Target, a bacterial chemotaxis protein or one domain of it: MTTLRSSISDTVNDINKLLIRTRDPEHEKRLRRLRRIYFALWEEVIRQEIASNTHEFKEAIEALEEADAAVEAAKQDMENIVKAINKSVSAAKAVDKVVKLGIDLIA

Starting binder, a three-helix minibinder of 80 residues: SLSPEAEEVLLLKLFIYAKRKFIKDLDENPDDSSEEEREEEKNEVRGEIAAREADMEKKEAKLSPEELAQVEAEIERRLQ

The site is mostly helical. The binder's first helix lies across the target's Phe39, Trp42, Glu43, Ile46 and Arg47. The following loop and second helix face a positive patch formed by the target's Arg32, Arg35 and Arg36, and the end of the third helix reaches the target's Arg5 and Glu49. All structures and outcomes here are computed, not measured, with binding changes reflecting how a structure prediction model rates each variant's interface.

The first trial puts glutamate in place of Phe22 and tyrosine in place of Asp25, both in the binder's first helix, and alanine in place of Asp32 in the loop. The set is expected to help. Asp25 hydrogen-bonds to the target's Asn16 and touches Phe39, whereas the larger tyrosine spreads over Val12, Asn16 and Phe39 and hydrogen-bonds to Asn13. Glu22 keeps the phenylalanine's contact with the target's Phe39 but no longer packs against Arg36. Ala32 gives up a salt bridge to the target's Arg23, escapes the like charge of Glu28, and grazes Leu19 and Ile20. Wider coverage and less repulsion may both contribute. All three changes enter the running best.

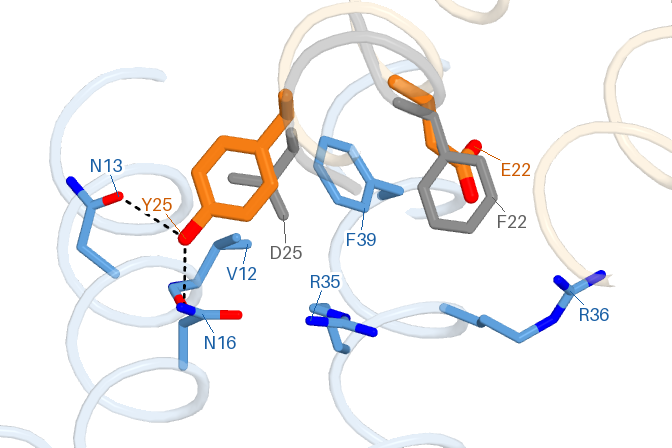
Tyrosine for Asp25 and glutamate for Phe22 near the target's Val12, Asn13, Asn16, Arg36 and Phe39, with old side chains gray, new ones orange and target residues blue. The close-ups each come from a single predicted structure, whose polar contacts are dashed; some don't hold up in repeat predictions, and the text doesn't count them.

Next comes leucine in place of Val45, in the second helix, which is expected to hurt badly. The valine has no steady contact with the target, yet the variant cannot be placed with confidence. Interface contacts do not explain this, though leucine's different shape might disturb the binder's own packing.

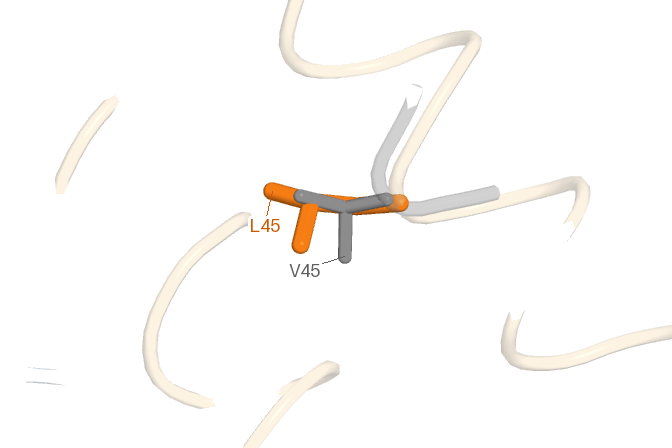
Leucine for Val45, laid onto the earlier pose, with no target residue close enough to draw.

With alanine in place of Lys19, in the first helix, the prediction is a large loss. The lysine forms a salt bridge with the target's Glu43, and alanine has neither the charge nor the reach to do so. No reliable binding arrangement emerges, suggesting that this charge pair helps anchor the helix.

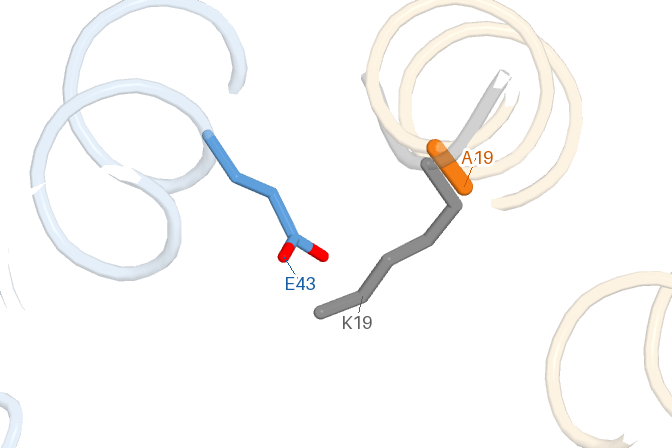
Alanine for Lys19, laid onto the earlier pose, beside the target's Glu43.

The fourth trial combines alanine in place of Leu10, glutamate in place of the loop's Asp31 and, again, leucine in place of Val45. It is expected to hurt a great deal. Of the original residues, only Asp31 comes near the target, brushing Ile20. The variant's position is uncertain, but Leu45 has that effect alone, so little can be learned about the other two changes.

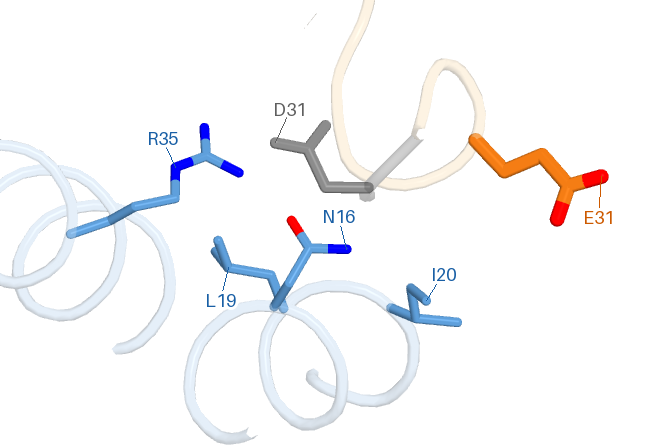
Glutamate for Asp31, laid onto the earlier pose, near the target's Asn16, Leu19, Ile20 and Arg35.

Glutamate in place of Tyr17, lysine in place of Glu37 and arginine in place of Glu74, one change per helix, are together expected to hurt severely. The model finds no convincing fit. Tyr17 had rested against the target's Trp42, and Glu37 had paired with Arg32, which a lysine would tend to repel. Arg74 might relieve the like charge near the target's Glu49, but any such benefit is hidden.

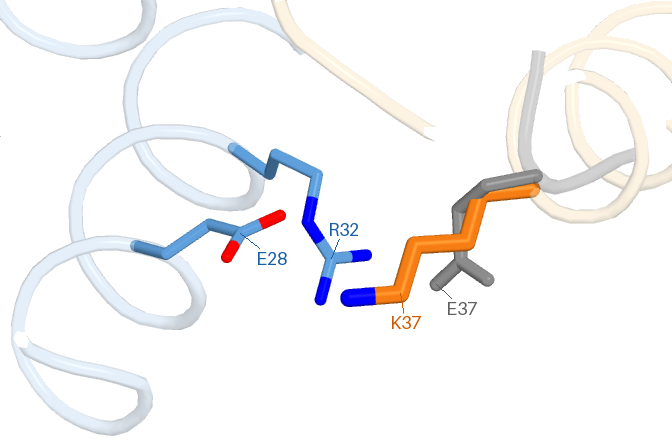
Lysine for Glu37, laid onto the earlier pose, near the target's Glu28 and Arg32.

The sixth trial puts glutamate in place of Leu11, early in the first helix, phenylalanine in place of Glu22 and aspartate in place of Tyr25. This is expected to hurt. Glu11 trades the leucine's packing and backbone hydrogen bond with the target's Arg47 for a salt bridge. The two reversions restore their starting contacts, giving up the target's Val12 and Asn13. Elsewhere, the binder's Glu41 loses its bridge to the target's Arg35, and Asp31 comes close to the target's negative Glu28. The result fits a preference for Glu22 with Tyr25, although Glu11 could share the blame.

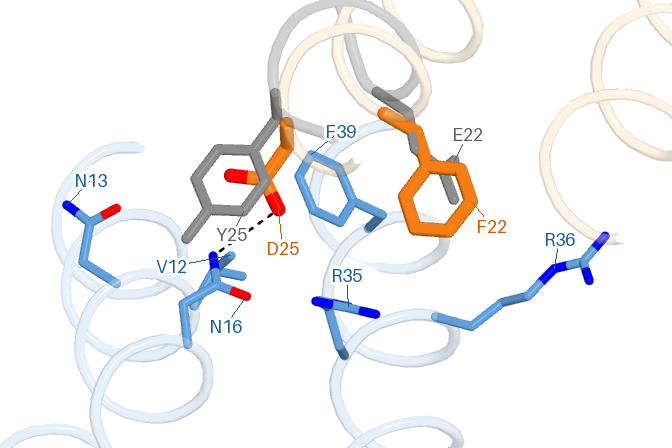
Aspartate for Tyr25 and phenylalanine for Glu22, near the target's Val12, Asn13, Asn16, Arg36 and Phe39.

Phenylalanine in place of Leu11, aspartate in place of Glu22 and alanine in place of Glu74 follow, and are expected to hurt greatly. No dependable complex is predicted. A rigid ring may be too bulky where leucine meets the target's Arg47, but the same variant shortens the side chain on Phe39 and removes the charge near Glu49, so the cause stays open.

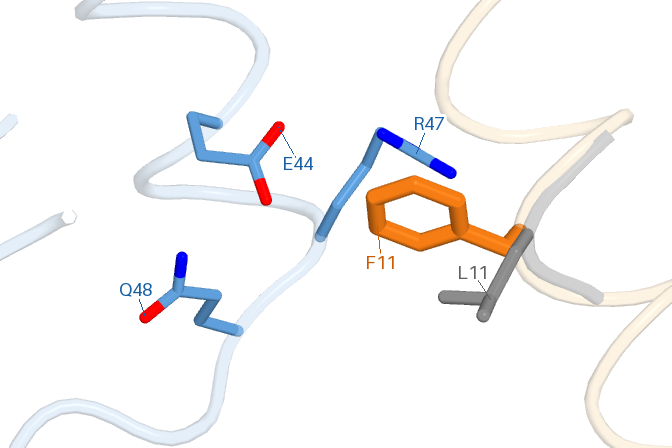
Phenylalanine for Leu11, laid onto the earlier pose, near the target's Glu44, Arg47 and Gln48.

The eighth trial takes serine in place of Leu11, glutamate in place of Asp31 and isoleucine in place of Glu37, a combination expected to help. The small, polar Ser11 hydrogen-bonds to the target's Arg47 without the leucine's packing. The longer Glu31 settles against the target's Ile20, which aspartate only skims. Ile37 replaces a salt bridge to the target's Arg32 with packing, which is plausible because arginine has a hydrocarbon stem beneath its charged tip. Their separate shares are unknown, and all three are carried forward.

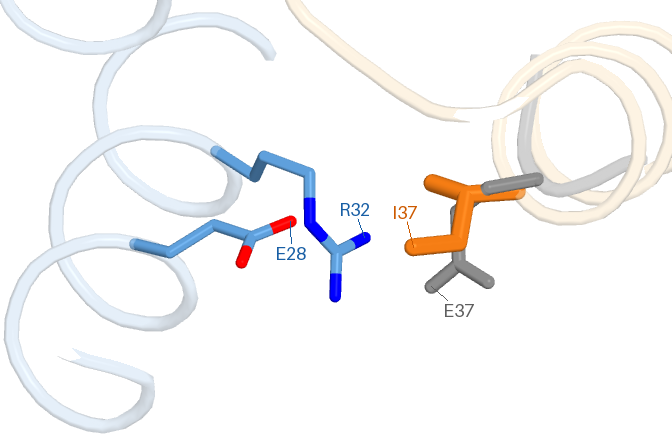
Isoleucine for Glu37, near the target's Glu28 and Arg32.

A large setback is predicted for leucine in place of both Glu22 and Ala32, with glutamate in place of the terminal Gln80. The variant finds no clear seat on the target. In the running best, Glu22 lies on the target's Phe39 and now also pairs with Arg36, which leucine cannot do. Ala32 just reaches the target's Asn16, Leu19, Ile20 and Arg35, so a larger residue might crowd them. Gln80 bonds to the target's Arg5 through backbone, making its side chain a less obvious cause.

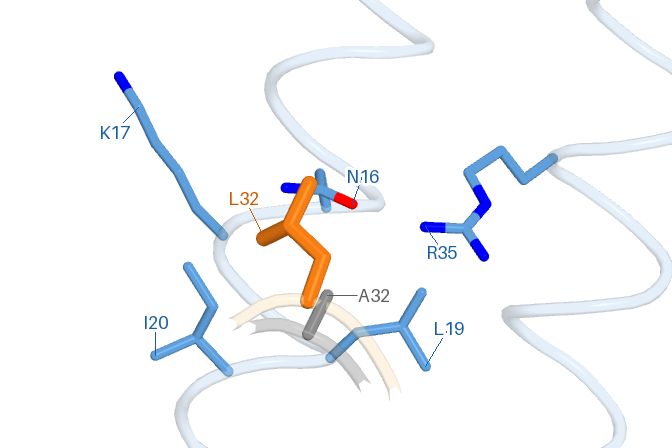
Leucine for Ala32, laid onto the earlier pose, near the target's Asn16, Leu19, Ile20 and Arg35.

Glutamine in place of Tyr25, methionine in place of Ile37 and glutamine in place of Arg78 are expected to hurt heavily. The placement becomes unreliable. The changes remove the ring covering the target's Val12, Asn16 and Phe39, and alter the side chain against Arg32. They also neutralize Arg78, which from the third helix pairs with the target's Glu49 and hydrogen-bonds to the backbone of Ile46 and Arg47. Weakening both ends of the interface at once may be the trouble.

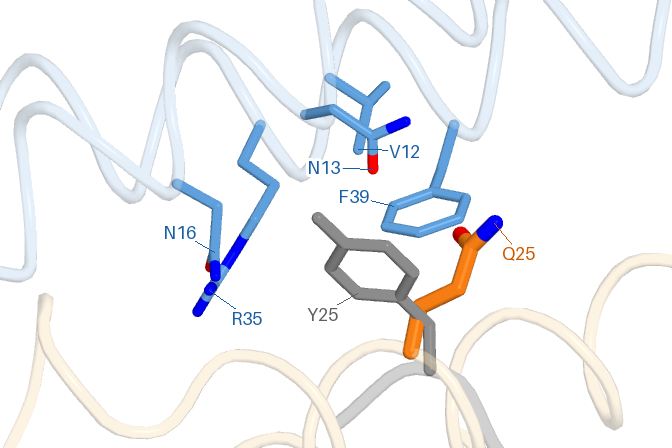
Glutamine for Tyr25, laid onto the earlier pose, near the target's Val12, Asn13, Asn16 and Phe39.

Tyrosine in place of Glu60, in the second helix, is expected to hurt considerably. Neither side chain makes steady contact with the target, so the contacts offer no explanation.

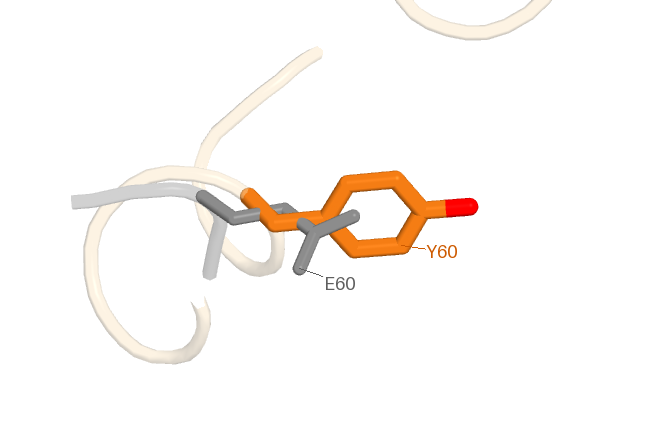
Tyrosine for Glu60, with no target residue close enough to draw.

The twelfth trial changes the first helix, with asparagine in place of Tyr17, valine in place of Glu22 and tyrosine in place of Leu26. The expected harm is large, and the model cannot settle on a binding position. The ring against the target's Trp42 and the acid facing Arg36 both go, while bulk is added where Leu26 lightly meets Arg35. Asparagine and valine also favor helices less than many residues do, which could add to the cost.

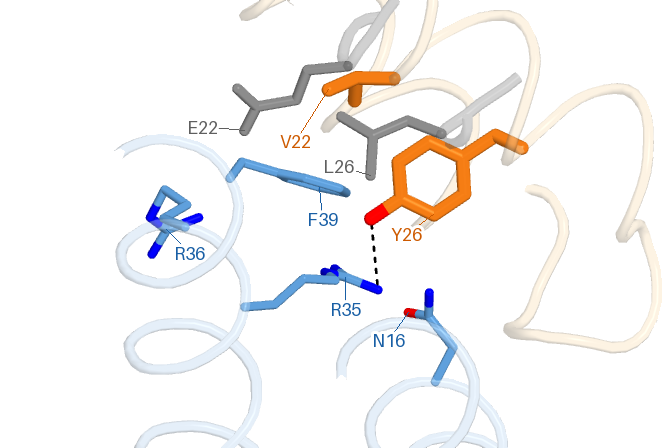
Valine for Glu22 and tyrosine for Leu26, near the target's Asn16, Arg35, Arg36 and Phe39.

Serine in place of Phe15, in the first helix, is expected to help greatly. Phenylalanine only packs against the target's Glu43, while serine keeps contact and adds a hydrogen bond. The binder's Tyr17 also gains contact with the target's Ile46, although Gln80 loses its backbone bond to Arg5. A hydroxyl probably suits the carboxylate better than a nonpolar ring does, and its small size may let the helix sit more snugly. Ser15 joins the running best.

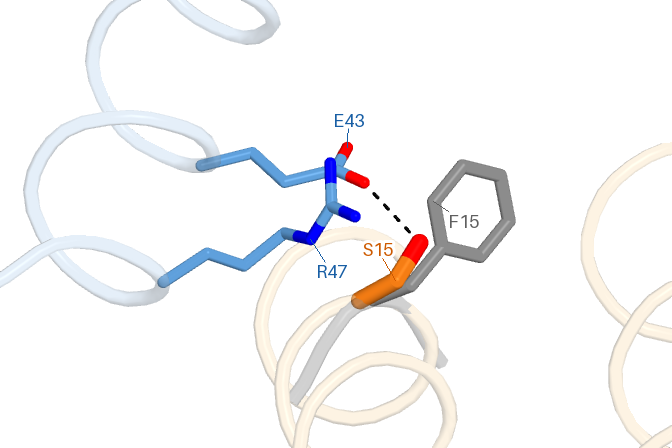
Serine for Phe15, near the target's Glu43 and Arg47.

Asparagine in place of Ser15, tyrosine in place of Ala18 and isoleucine in place of Glu22 come next, and are expected to hurt sharply. No trustworthy arrangement results. Ala18 sits against the target's Trp42 and Glu43, where there is probably little room for tyrosine. The variant also alters the hydrogen-bond partner of the target's Glu43 and removes the acid beside Arg36, so crowding is only one candidate.

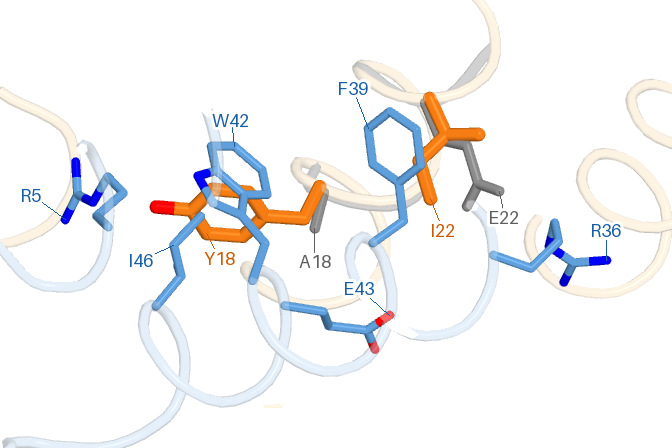
Tyrosine for Ala18 and isoleucine for Glu22, laid onto the earlier pose, near the target's Arg36, Phe39, Trp42, Glu43 and Ile46.

Glutamate in place of Lys21, in the first helix, is expected to make little difference. Both side chains lie against the target's Trp42, so the contact seems to rely on their hydrocarbon portions rather than their charge. The running best keeps lysine.

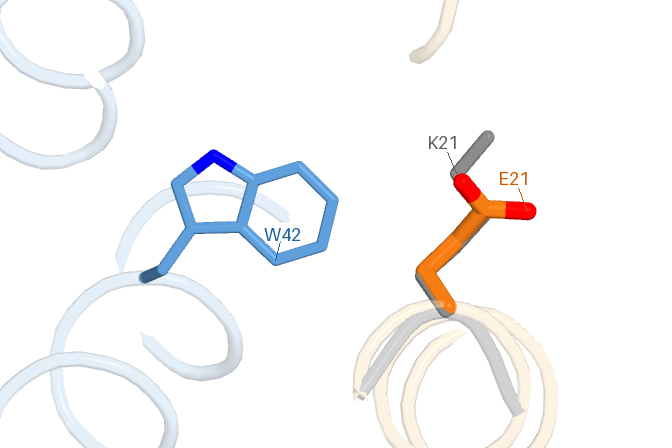
Glutamate for Lys21, beside the target's Trp42.

Predicted binding also holds about level with aspartate in place of Glu22. The shorter acid still touches the target's Phe39 but loses its packing and salt bridge with Arg36. Around it, the binder's Leu26 gains the target's Phe39 and Arg78 bonds to the backbone of the target's Ile46, while Ser15 and Tyr17 lose some packing. The bridge thus appears dispensable here, and aspartate looks a less likely cause of the seventh trial's loss. Glu22 stays.

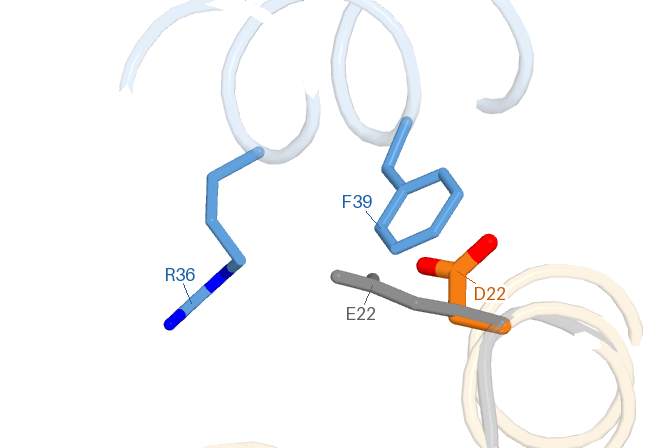
Aspartate for Glu22, near the target's Arg36 and Phe39.

The seventeenth trial has alanine in place of Leu14, glutamate in place of Tyr25 and glutamine in place of Glu44, and is expected to hurt substantially. Its position on the target is left uncertain. Leu14 had packed against the target's Ile46 and Arg47, Tyr25 had covered the patch around Val12 and Phe39, and Glu44, in the second helix, had paired with Arg36. Any of these losses could matter.

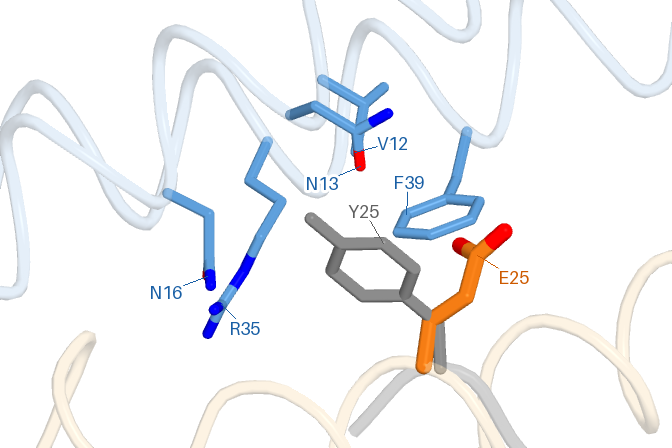
Glutamate for Tyr25, laid onto the earlier pose, near the target's Val12, Asn13, Asn16 and Phe39.

Methionine in place of Glu41, in the second helix, is expected to hurt. The glutamate forms salt bridges with the target's Arg32 and Arg35, whereas methionine only leans on Arg32. Nonpolar contact apparently cannot replace a negative charge held between these arginines.

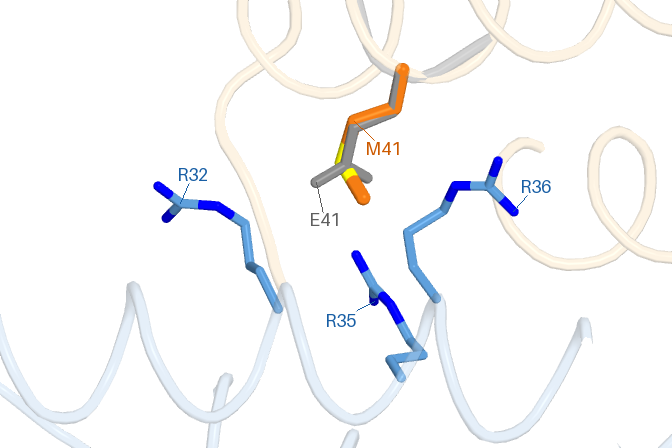
Methionine for Glu41, near the target's Arg32, Arg35 and Arg36.

Isoleucine in place of Val45 is expected neither to help nor to hurt appreciably. Both residues just brush the target's Arg36. Isoleucine branches next to the backbone as valine does, so shape rather than size may explain the contrast with leucine, although that was tried in an earlier design. Valine is retained.

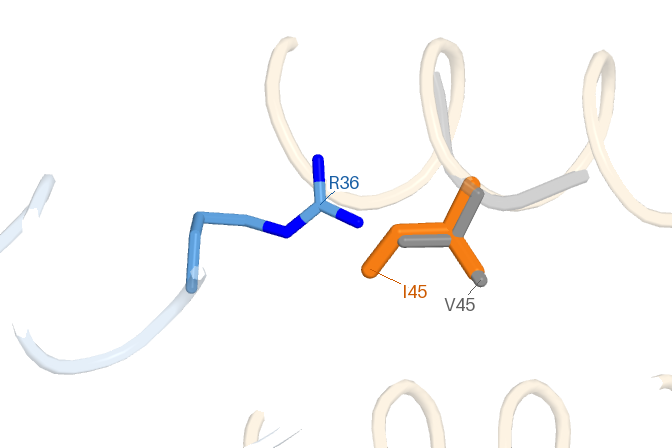
Isoleucine for Val45, near the target's Arg36.

The best design overall comes from the thirteenth trial and carries Ser11, Ser15, Glu22, Tyr25, Glu31, Ala32 and Ile37. Its interface is confidently modelled, and its predicted binding is far better than that of the start.

Final binder: SLSPEAEEVLSLKLSIYAKRKEIKYLDENPEASSEEIREEEKNEVRGEIAAREADMEKKEAKLSPEELAQVEAEIERRLQ

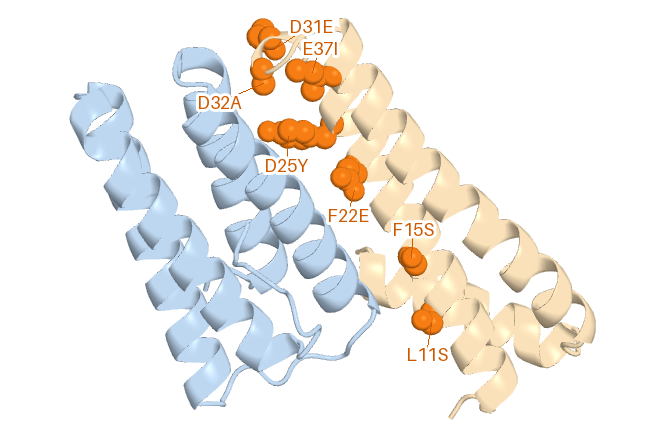
The whole final complex, with the target pale blue, the binder pale orange and side chains that differ from the start as orange spheres.

For this target, the predictions favor a first helix that meets the target's Glu43 with a small hydrogen-bonding residue at 15 and a positive one at 19, along with an acid at 41 for the target's Arg32 and Arg35. Each of these rests on a single change. Combined changes give softer support to Tyr25 over the target's Val12, Asn16 and Phe39, an acid of either length at 22, and the set of Ser11, Glu31 and Ile37. They also suggest keeping Leu14, Tyr17 and a small residue at 18 against the target's Trp42 and Ile46, alanine at 32, Glu44 beside the target's Arg36, and Arg78 beside its Glu49. Position 21 accepts either lysine or glutamate.

The predictions argue against a bulky ring at 15, removing the charge at 19 or 41 and, less surely, large residues at 18 or 32. They also disfavor leucine at 45 and tyrosine at 60, so even positions with little or no target contact are not always free to change.